# Fitting a minibinder to the helical face of an enterococcal protein

The starting design was a 63-residue minibinder modelled against a large polyvalent protein-associated domain-containing protein from Enterococcaceae. All structures and changes in binding described here were computed by a model that judged predicted interfaces, and none was measured.

Target sequence, possibly a single domain: MSVLDHDIKFRYQLLDRMRQDVGYCIRLIRNDKEENRKGDYTFLLNNHLWGGQEDHFKTMIDIWNSFSEEEKPEWYSLQQLNHDKAELEEISGMTLG

Starting binder: SEYEHSMVLVREDNKGEIYFIDVYEDDDGNLLVEILDPDLELVESFEAESEKEMFAEIKRILN

Computed backbone of the complex, before any changes:
Amino acid sequence: MSVLDHDIKFRYQLLDRMRQDVGYCIRLIRNDKEENRKGDYTFLLNNHLWGGQEDHFKTMIDIWNSFSEEEKPEWYSLQQLNHDKAELEEISGMTLG
Amino acid sequence: SEYEHSMVLVREDNKGEIYFIDVYEDDDGNLLVEILDPDLELVESFEAESEKEMFAEIKRILN
């Protein structure tokens, strides 16, 4: 069963949790940089991002696009999603799908 | 020490069922992990001393 086949309450919950997971990763990497710690973030991203590095953001976008304009959540946006992806790529040094 | 909410995760089991996971962390770095089904009902909980141990146990439980 595709995630898009689930009801709207489920899709809001999934998107919110996937967004929070990205935020957690960003905070961890930023903290390392502030403490002058170098890191290889392969383990972090492979274990925190759902579907690994390549599918997490693609799935978030698919969920976002599954909402009609009236259904789109007030607590997020495609602009924020794209910003989060770009930030995580920049600070991690990794390419995300 | 008191547990505070630390992170969230999403995982699939070997049949494609999606589970939501809440992780709480205390001052000593111990983790309390709660696995929820799609209806947000608690299915399993456990403690771990590290993220590595936590991920291994999640994988074992969800197979």

The binder laid its first two strands across a mostly helical surface. Its Val10, Ile18 and Phe20 covered a hydrophobic patch around target Phe10, Leu14 and Trp50, and its Asp22 formed a salt bridge with target Arg17. Binder Met7, Leu9, Glu51 and Phe55 met a second patch, made of target Tyr24, Phe43, Asn47 and His48. Each step made substitutions in the parent, the best binder up to that point, and was compared with it.

## The hydrophobic patch and its surroundings

Step 1 introduced p.Leu40Arg + p.Phe55Tyr. Leu40, in a binder loop, had rested against target Gln13, and Phe55, in the binder helix, against target Phe43, Asn47 and His48. The modelled interaction got weaker. Arg40 lay near target Arg17, suggesting charge repulsion, while Tyr55 gained a hydrogen bond to target His48 and binder Glu51 lost its own. Either substitution could have been responsible.

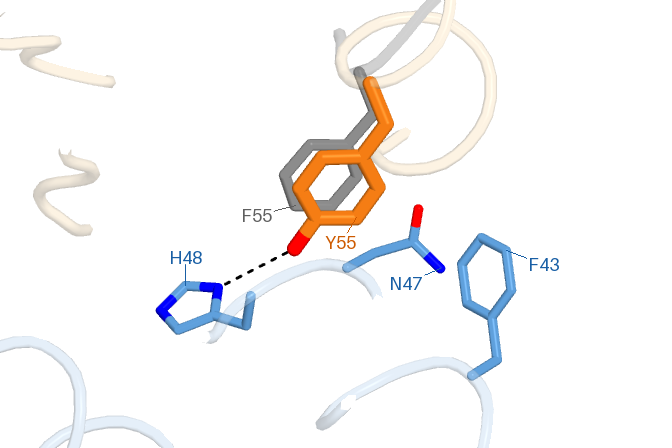
Binder p.Phe55Tyr beside target Phe43, Asn47 and His48, with the old side chain gray, the new one orange and target residues blue. Throughout, dashed lines are the polar contacts of just the one model drawn; the text counts only contacts that most of the models share.

Step 2, p.Val10Ser + p.Phe20Leu, shrank two strand residues. Val10 had touched target Leu14 and Trp50, and Phe20 had spanned target Phe10, Gln13, Leu14 and Arg17. Predicted binding was about the same, and the parent was kept. Ser10 retained target Trp50 and Leu20 retained target Phe10 and Arg17, while binder Ile18 and Pro38 reached target His6. That added packing may have offset what was lost.

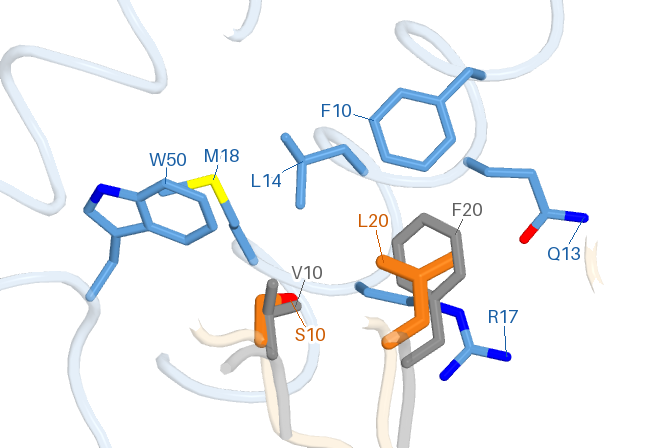
Binder p.Val10Ser + p.Phe20Leu with target Phe10, Gln13, Leu14, Arg17, Met18 and Trp50.

In step 3, p.Pro38Ser replaced a loop proline that leaned on target Phe10. The model found little difference, so proline stayed. Serine touched the same ring, implying that this contact did not require proline's rigidity.

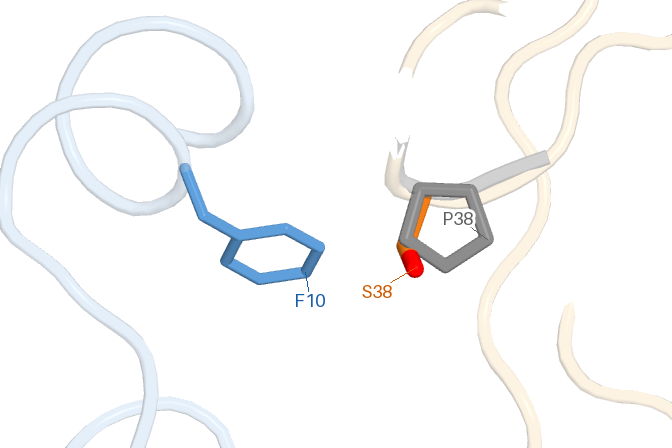
Binder p.Pro38Ser next to target Phe10.

Step 4 was p.Ile18Gly + p.Pro38Ser. Ile18, on the second strand, had contacted target Val3, Phe10 and Trp50, sharing Phe10 with the proline. The pair was predicted to destabilize the complex, and the binder could no longer be placed reliably. Because the serine alone had been neutral, glycine was the likelier cause: it removed a hydrophobic side chain and generally suits strands poorly.

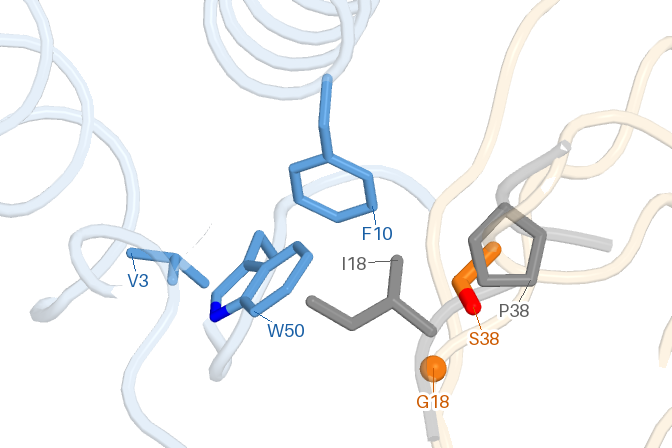
Binder p.Ile18Gly + p.Pro38Ser with target Val3, Phe10 and Trp50.

Step 5 made p.Leu36Phe on the third strand, where leucine had only grazed target Arg17. By the model, this variant was less likely to bind. The phenylalanine found no consistent partner on the target, and the contacts did not explain the loss.

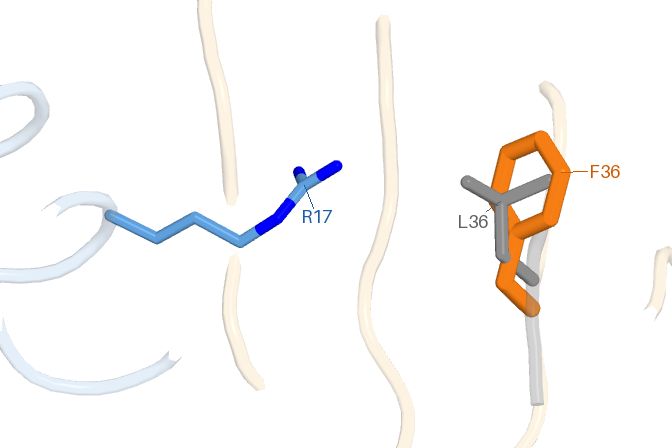
Binder p.Leu36Phe and target Arg17.

Step 6 enlarged two side chains through p.Val8Leu + p.Ile18Tyr. Val8, on the first strand, had lain against target Arg17 and Gln20, and Ile18 against target Val3, Phe10 and Trp50. The result was a predicted loss. Both positions kept their partners, Tyr18 added target His6, and binder Val10 reached target Arg17. The extra bulk may have fitted awkwardly despite touching more of the target.

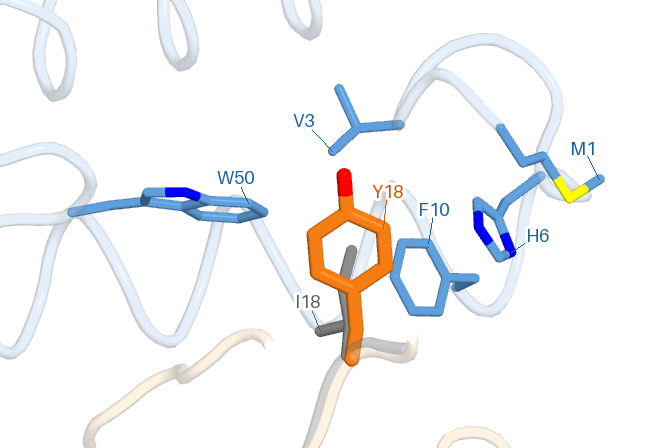
Binder p.Ile18Tyr among target Met1, Val3, His6, Phe10 and Trp50.

Step 7 applied p.Val8Ile + p.Leu40Lys to the valine beside target Arg17 and Gln20 and the leucine beside target Gln13. The combination was expected to hurt binding. Ile8 preserved the valine's contacts and binder Val10 again reached target Arg17, but Lys40 scarcely met Gln13. Crowding at position 8 or a positive charge at position 40 could have contributed, though neither was tested alone.

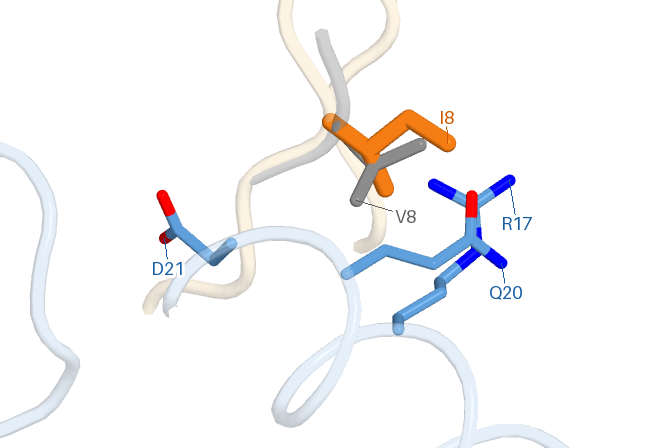
Binder p.Val8Ile with target Arg17, Gln20 and Asp21.

## Around target Tyr24, Asn47 and His48

In step 8, p.Glu51Ile replaced a helix glutamate that had hydrogen-bonded to target Tyr24 and His48. The modelled interaction weakened. Isoleucine made no lasting contact with the target, probably because a nonpolar side chain could not accept hydrogen bonds from those two polar rings.

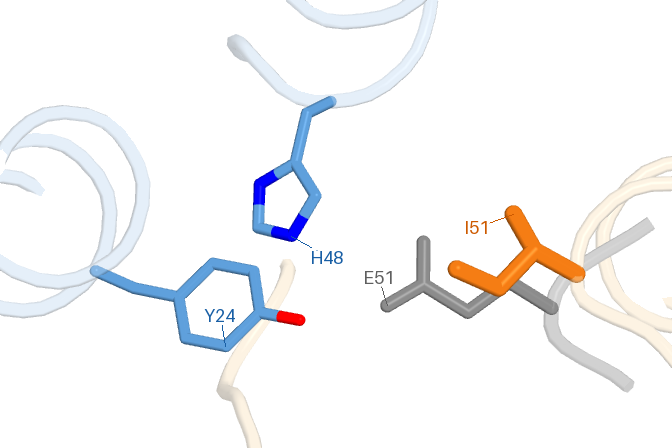
Binder p.Glu51Ile with target Tyr24 and His48.

Step 9 combined p.Met7Tyr + p.Glu49Lys. Met7, on the first strand, had packed against target Tyr24, whereas the loop residue Glu49 had no regular target partner. The predicted gain was large, and this design became the parent. Tyr7 contacted both target Tyr24 and His48. Meanwhile, binder Ile18 left target Val3, binder Phe55 left His48, and binder Glu51 lost its hydrogen bond to Tyr24. An aromatic ring packed against two target rings was a plausible source of the gain. However, Lys49, although still out of contact, reversed a charge and could have acted at a distance, so the credit could not be assigned.

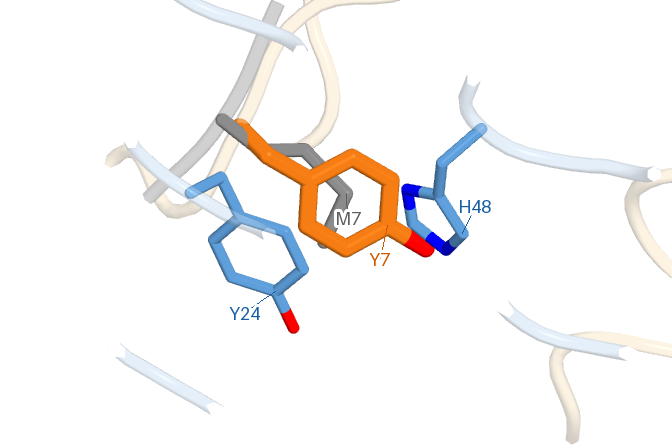
Binder p.Met7Tyr with target Tyr24 and His48.

Step 10 added p.Ser50Asp to the new parent, at a loop position with no stable target contact. Modelled binding hardly moved, and the substitution was not retained. Aspartate likewise stayed clear of the target, which probably explained its lack of effect.

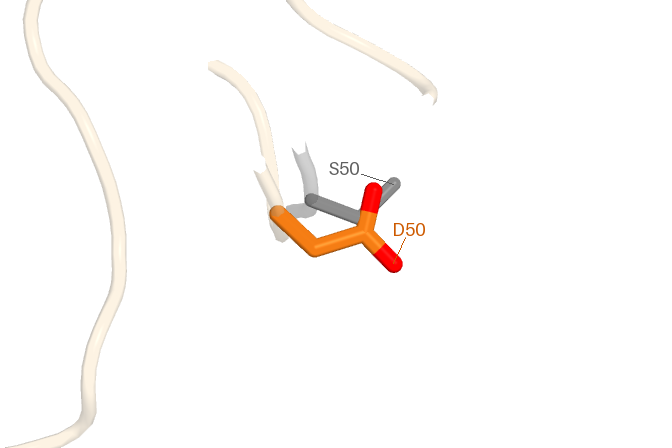
Binder p.Ser50Asp, with no target residue near enough to be drawn.

Step 11, p.Arg11Gln, altered a first-strand residue hydrogen-bonded to the backbone of target Asn47. It was expected neither to help nor to hurt, and arginine remained. Glutamine only brushed target Asn47 and Trp50, while binder Phe55 regained target His48. The hydrogen bond therefore appeared dispensable or readily compensated.

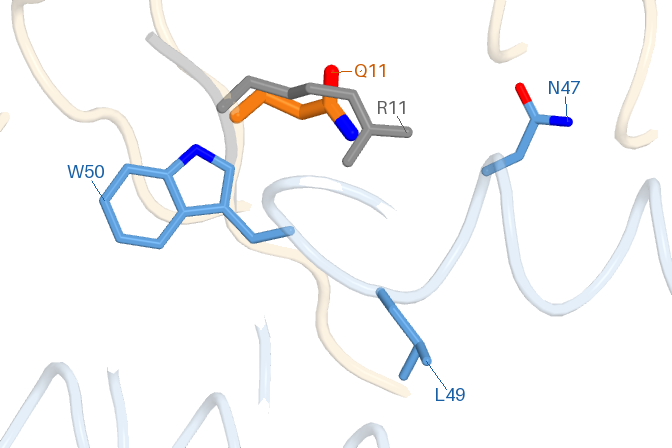
Binder p.Arg11Gln near target Asn47, Leu49 and Trp50.

Step 12 brought in p.Leu9Arg + p.Lys52Leu. Leu9, on the first strand, had sat against target His48, and Lys52, in the helix, had lacked a steady partner. The model made this variant far less likely to bind. Arg9 formed a salt bridge with target Asp21, packed against target Asn47 and hydrogen-bonded to its backbone, and Leu52 skimmed target Phe43. Binder Ser6 reached target Tyr24, but binder Glu12 lost target Trp50. Stripping water from arginine may have cost more than its new bonds repaid, although Leu52 could also have contributed.

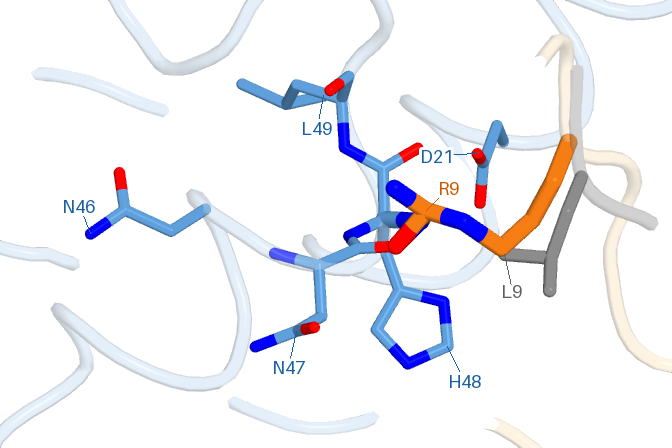
Binder p.Leu9Arg with target Asp21, Asn46, Asn47, His48 and Leu49.

## The strands facing target Arg17

In step 13, p.Ile21Arg changed a second-strand isoleucine that had made only marginal contact with target Arg17. It was predicted to destabilize the complex greatly. Arg21 made a salt bridge with target Asp21 and a hydrogen bond to target His48, but the binder shifted. Although other contacts formed, binder Tyr7, Val8 and Leu9 lost their packing against target Tyr24, Arg17 and His48, respectively. Accommodating the arginine seemed to have pulled the first strand out of position.

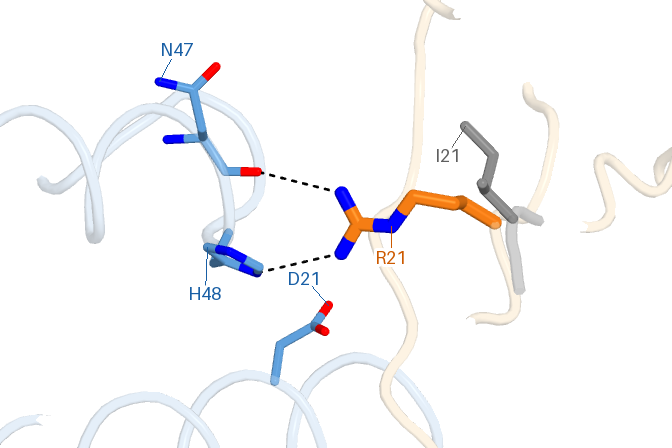
Binder p.Ile21Arg with target Asp21, Asn47 and His48.

Step 14, p.Val10Ile, added one carbon to the side chain touching target Leu14 and Trp50. The modelled interaction got stronger, and the variant became the parent. Ile10 kept both partners and extended to target Arg17 and Met18. It probably filled spare room while preserving the beta-branched shape that strands favor.

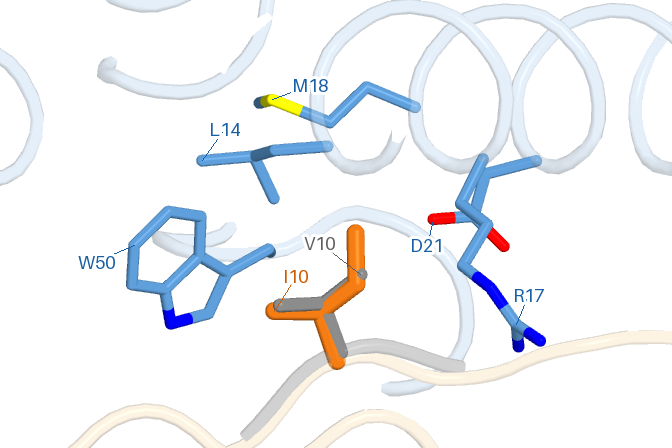
Binder p.Val10Ile among target Leu14, Arg17, Met18, Asp21 and Trp50.

Step 15 placed p.Val8Arg where valine had met target Arg17 and Gln20. A large predicted loss followed. No dependable binding arrangement emerged, so the cause was uncertain, but a long cationic side chain beside Arg17 could have brought both crowding and repulsion. Every design that enlarged position 8 had fared worse in the model, consistent with limited space.

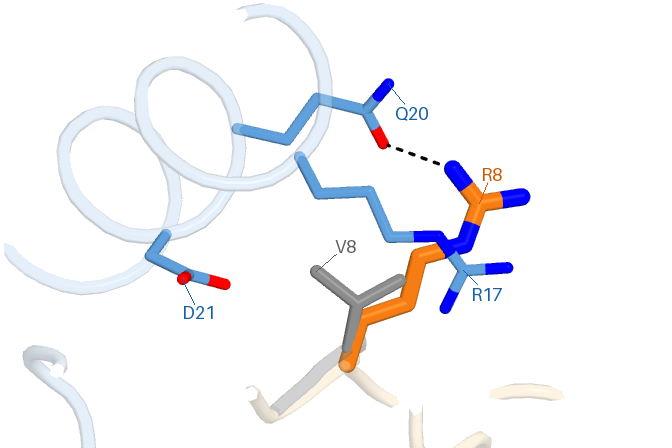
Binder p.Val8Arg with target Arg17, Gln20 and Asp21.

In step 16, p.Asp22Asn put an amide in place of the second-strand carboxylate paired with target Arg17. This was expected to hurt binding. Asparagine still hydrogen-bonded to the arginine but could not form a salt bridge. Since the two side chains were nearly equal in size, the comparison pointed to the value of the negative charge.

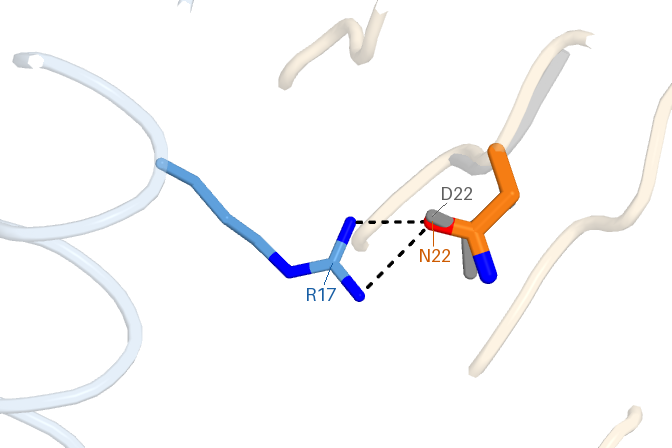
Binder p.Asp22Asn beside target Arg17.

Step 17 was p.Ile10Met + p.Phe20Leu. Ile10 had contacted target Leu14, Arg17, Met18 and Trp50, and Phe20 had covered target Phe10, Gln13, Leu14 and Arg17. The modelled interaction became much weaker. Met10 kept those partners and added target Asp21, Leu20 lost target Gln13 and Leu14, and binder Ile18 and Pro38 reached target His6. Leu20 had been tolerated alongside Ser10 in step 2, so the missing ring was an incomplete explanation. Flexible methionine may have fitted poorly, or the ring may have mattered more in this parent.

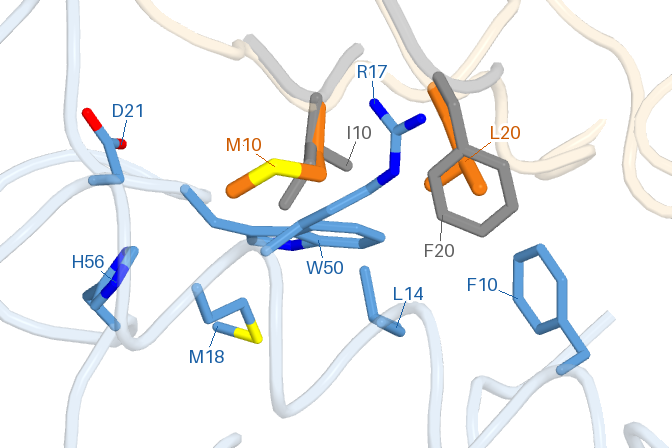
Binder p.Ile10Met + p.Phe20Leu with target Phe10, Leu14, Arg17, Met18, Asp21, Trp50 and His56.

## The interface as a whole

The best design came from step 14 and carried p.Met7Tyr + p.Val10Ile + p.Glu49Lys. By the model, it was far more likely to bind than the starting design, and its interface was predicted with confidence.

Final binder: SEYEHSYVLIREDNKGEIYFIDVYEDDDGNLLVEILDPDLELVESFEAKSEKEMFAEIKRILN

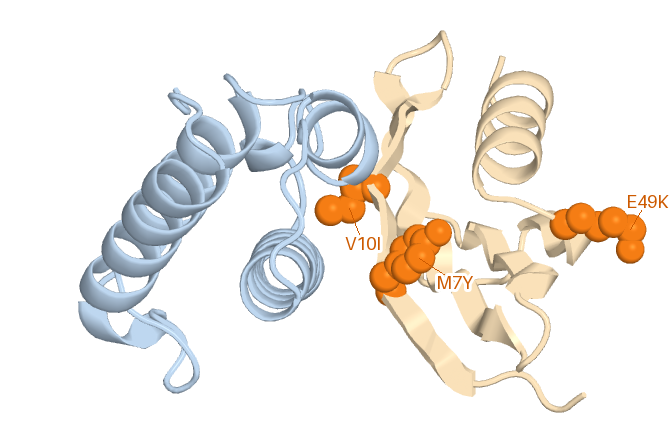
The final complex, with the target pale blue, the binder pale orange and side chains differing from the start as orange spheres.

The predictions favored closely fitted hydrophobic side chains over target Phe10, Leu14, Met18 and Trp50: isoleucine at binder positions 10 and 18, with phenylalanine the safer choice at 20. Beside target Arg17, they favored a small valine at binder position 8 and a negatively charged aspartate at 22. Around target Tyr24 and His48, the preferred binder offered aromatic Tyr7, tested only together with Lys49, nonpolar Leu9 and hydrogen-bonding Glu51. Binder positions 11, 38 and 50 tolerated the single substitutions tried.

The model disfavored glycine at binder position 18, phenylalanine at 36, and designs with added bulk at 8 or a positive charge at 8, 9, 21 or 40, although several of these were seen only in pairs. Both designs that reached target Asp21 with an arginine suffered large predicted losses, which argued for preserving the packing of the strands over adding a salt bridge there.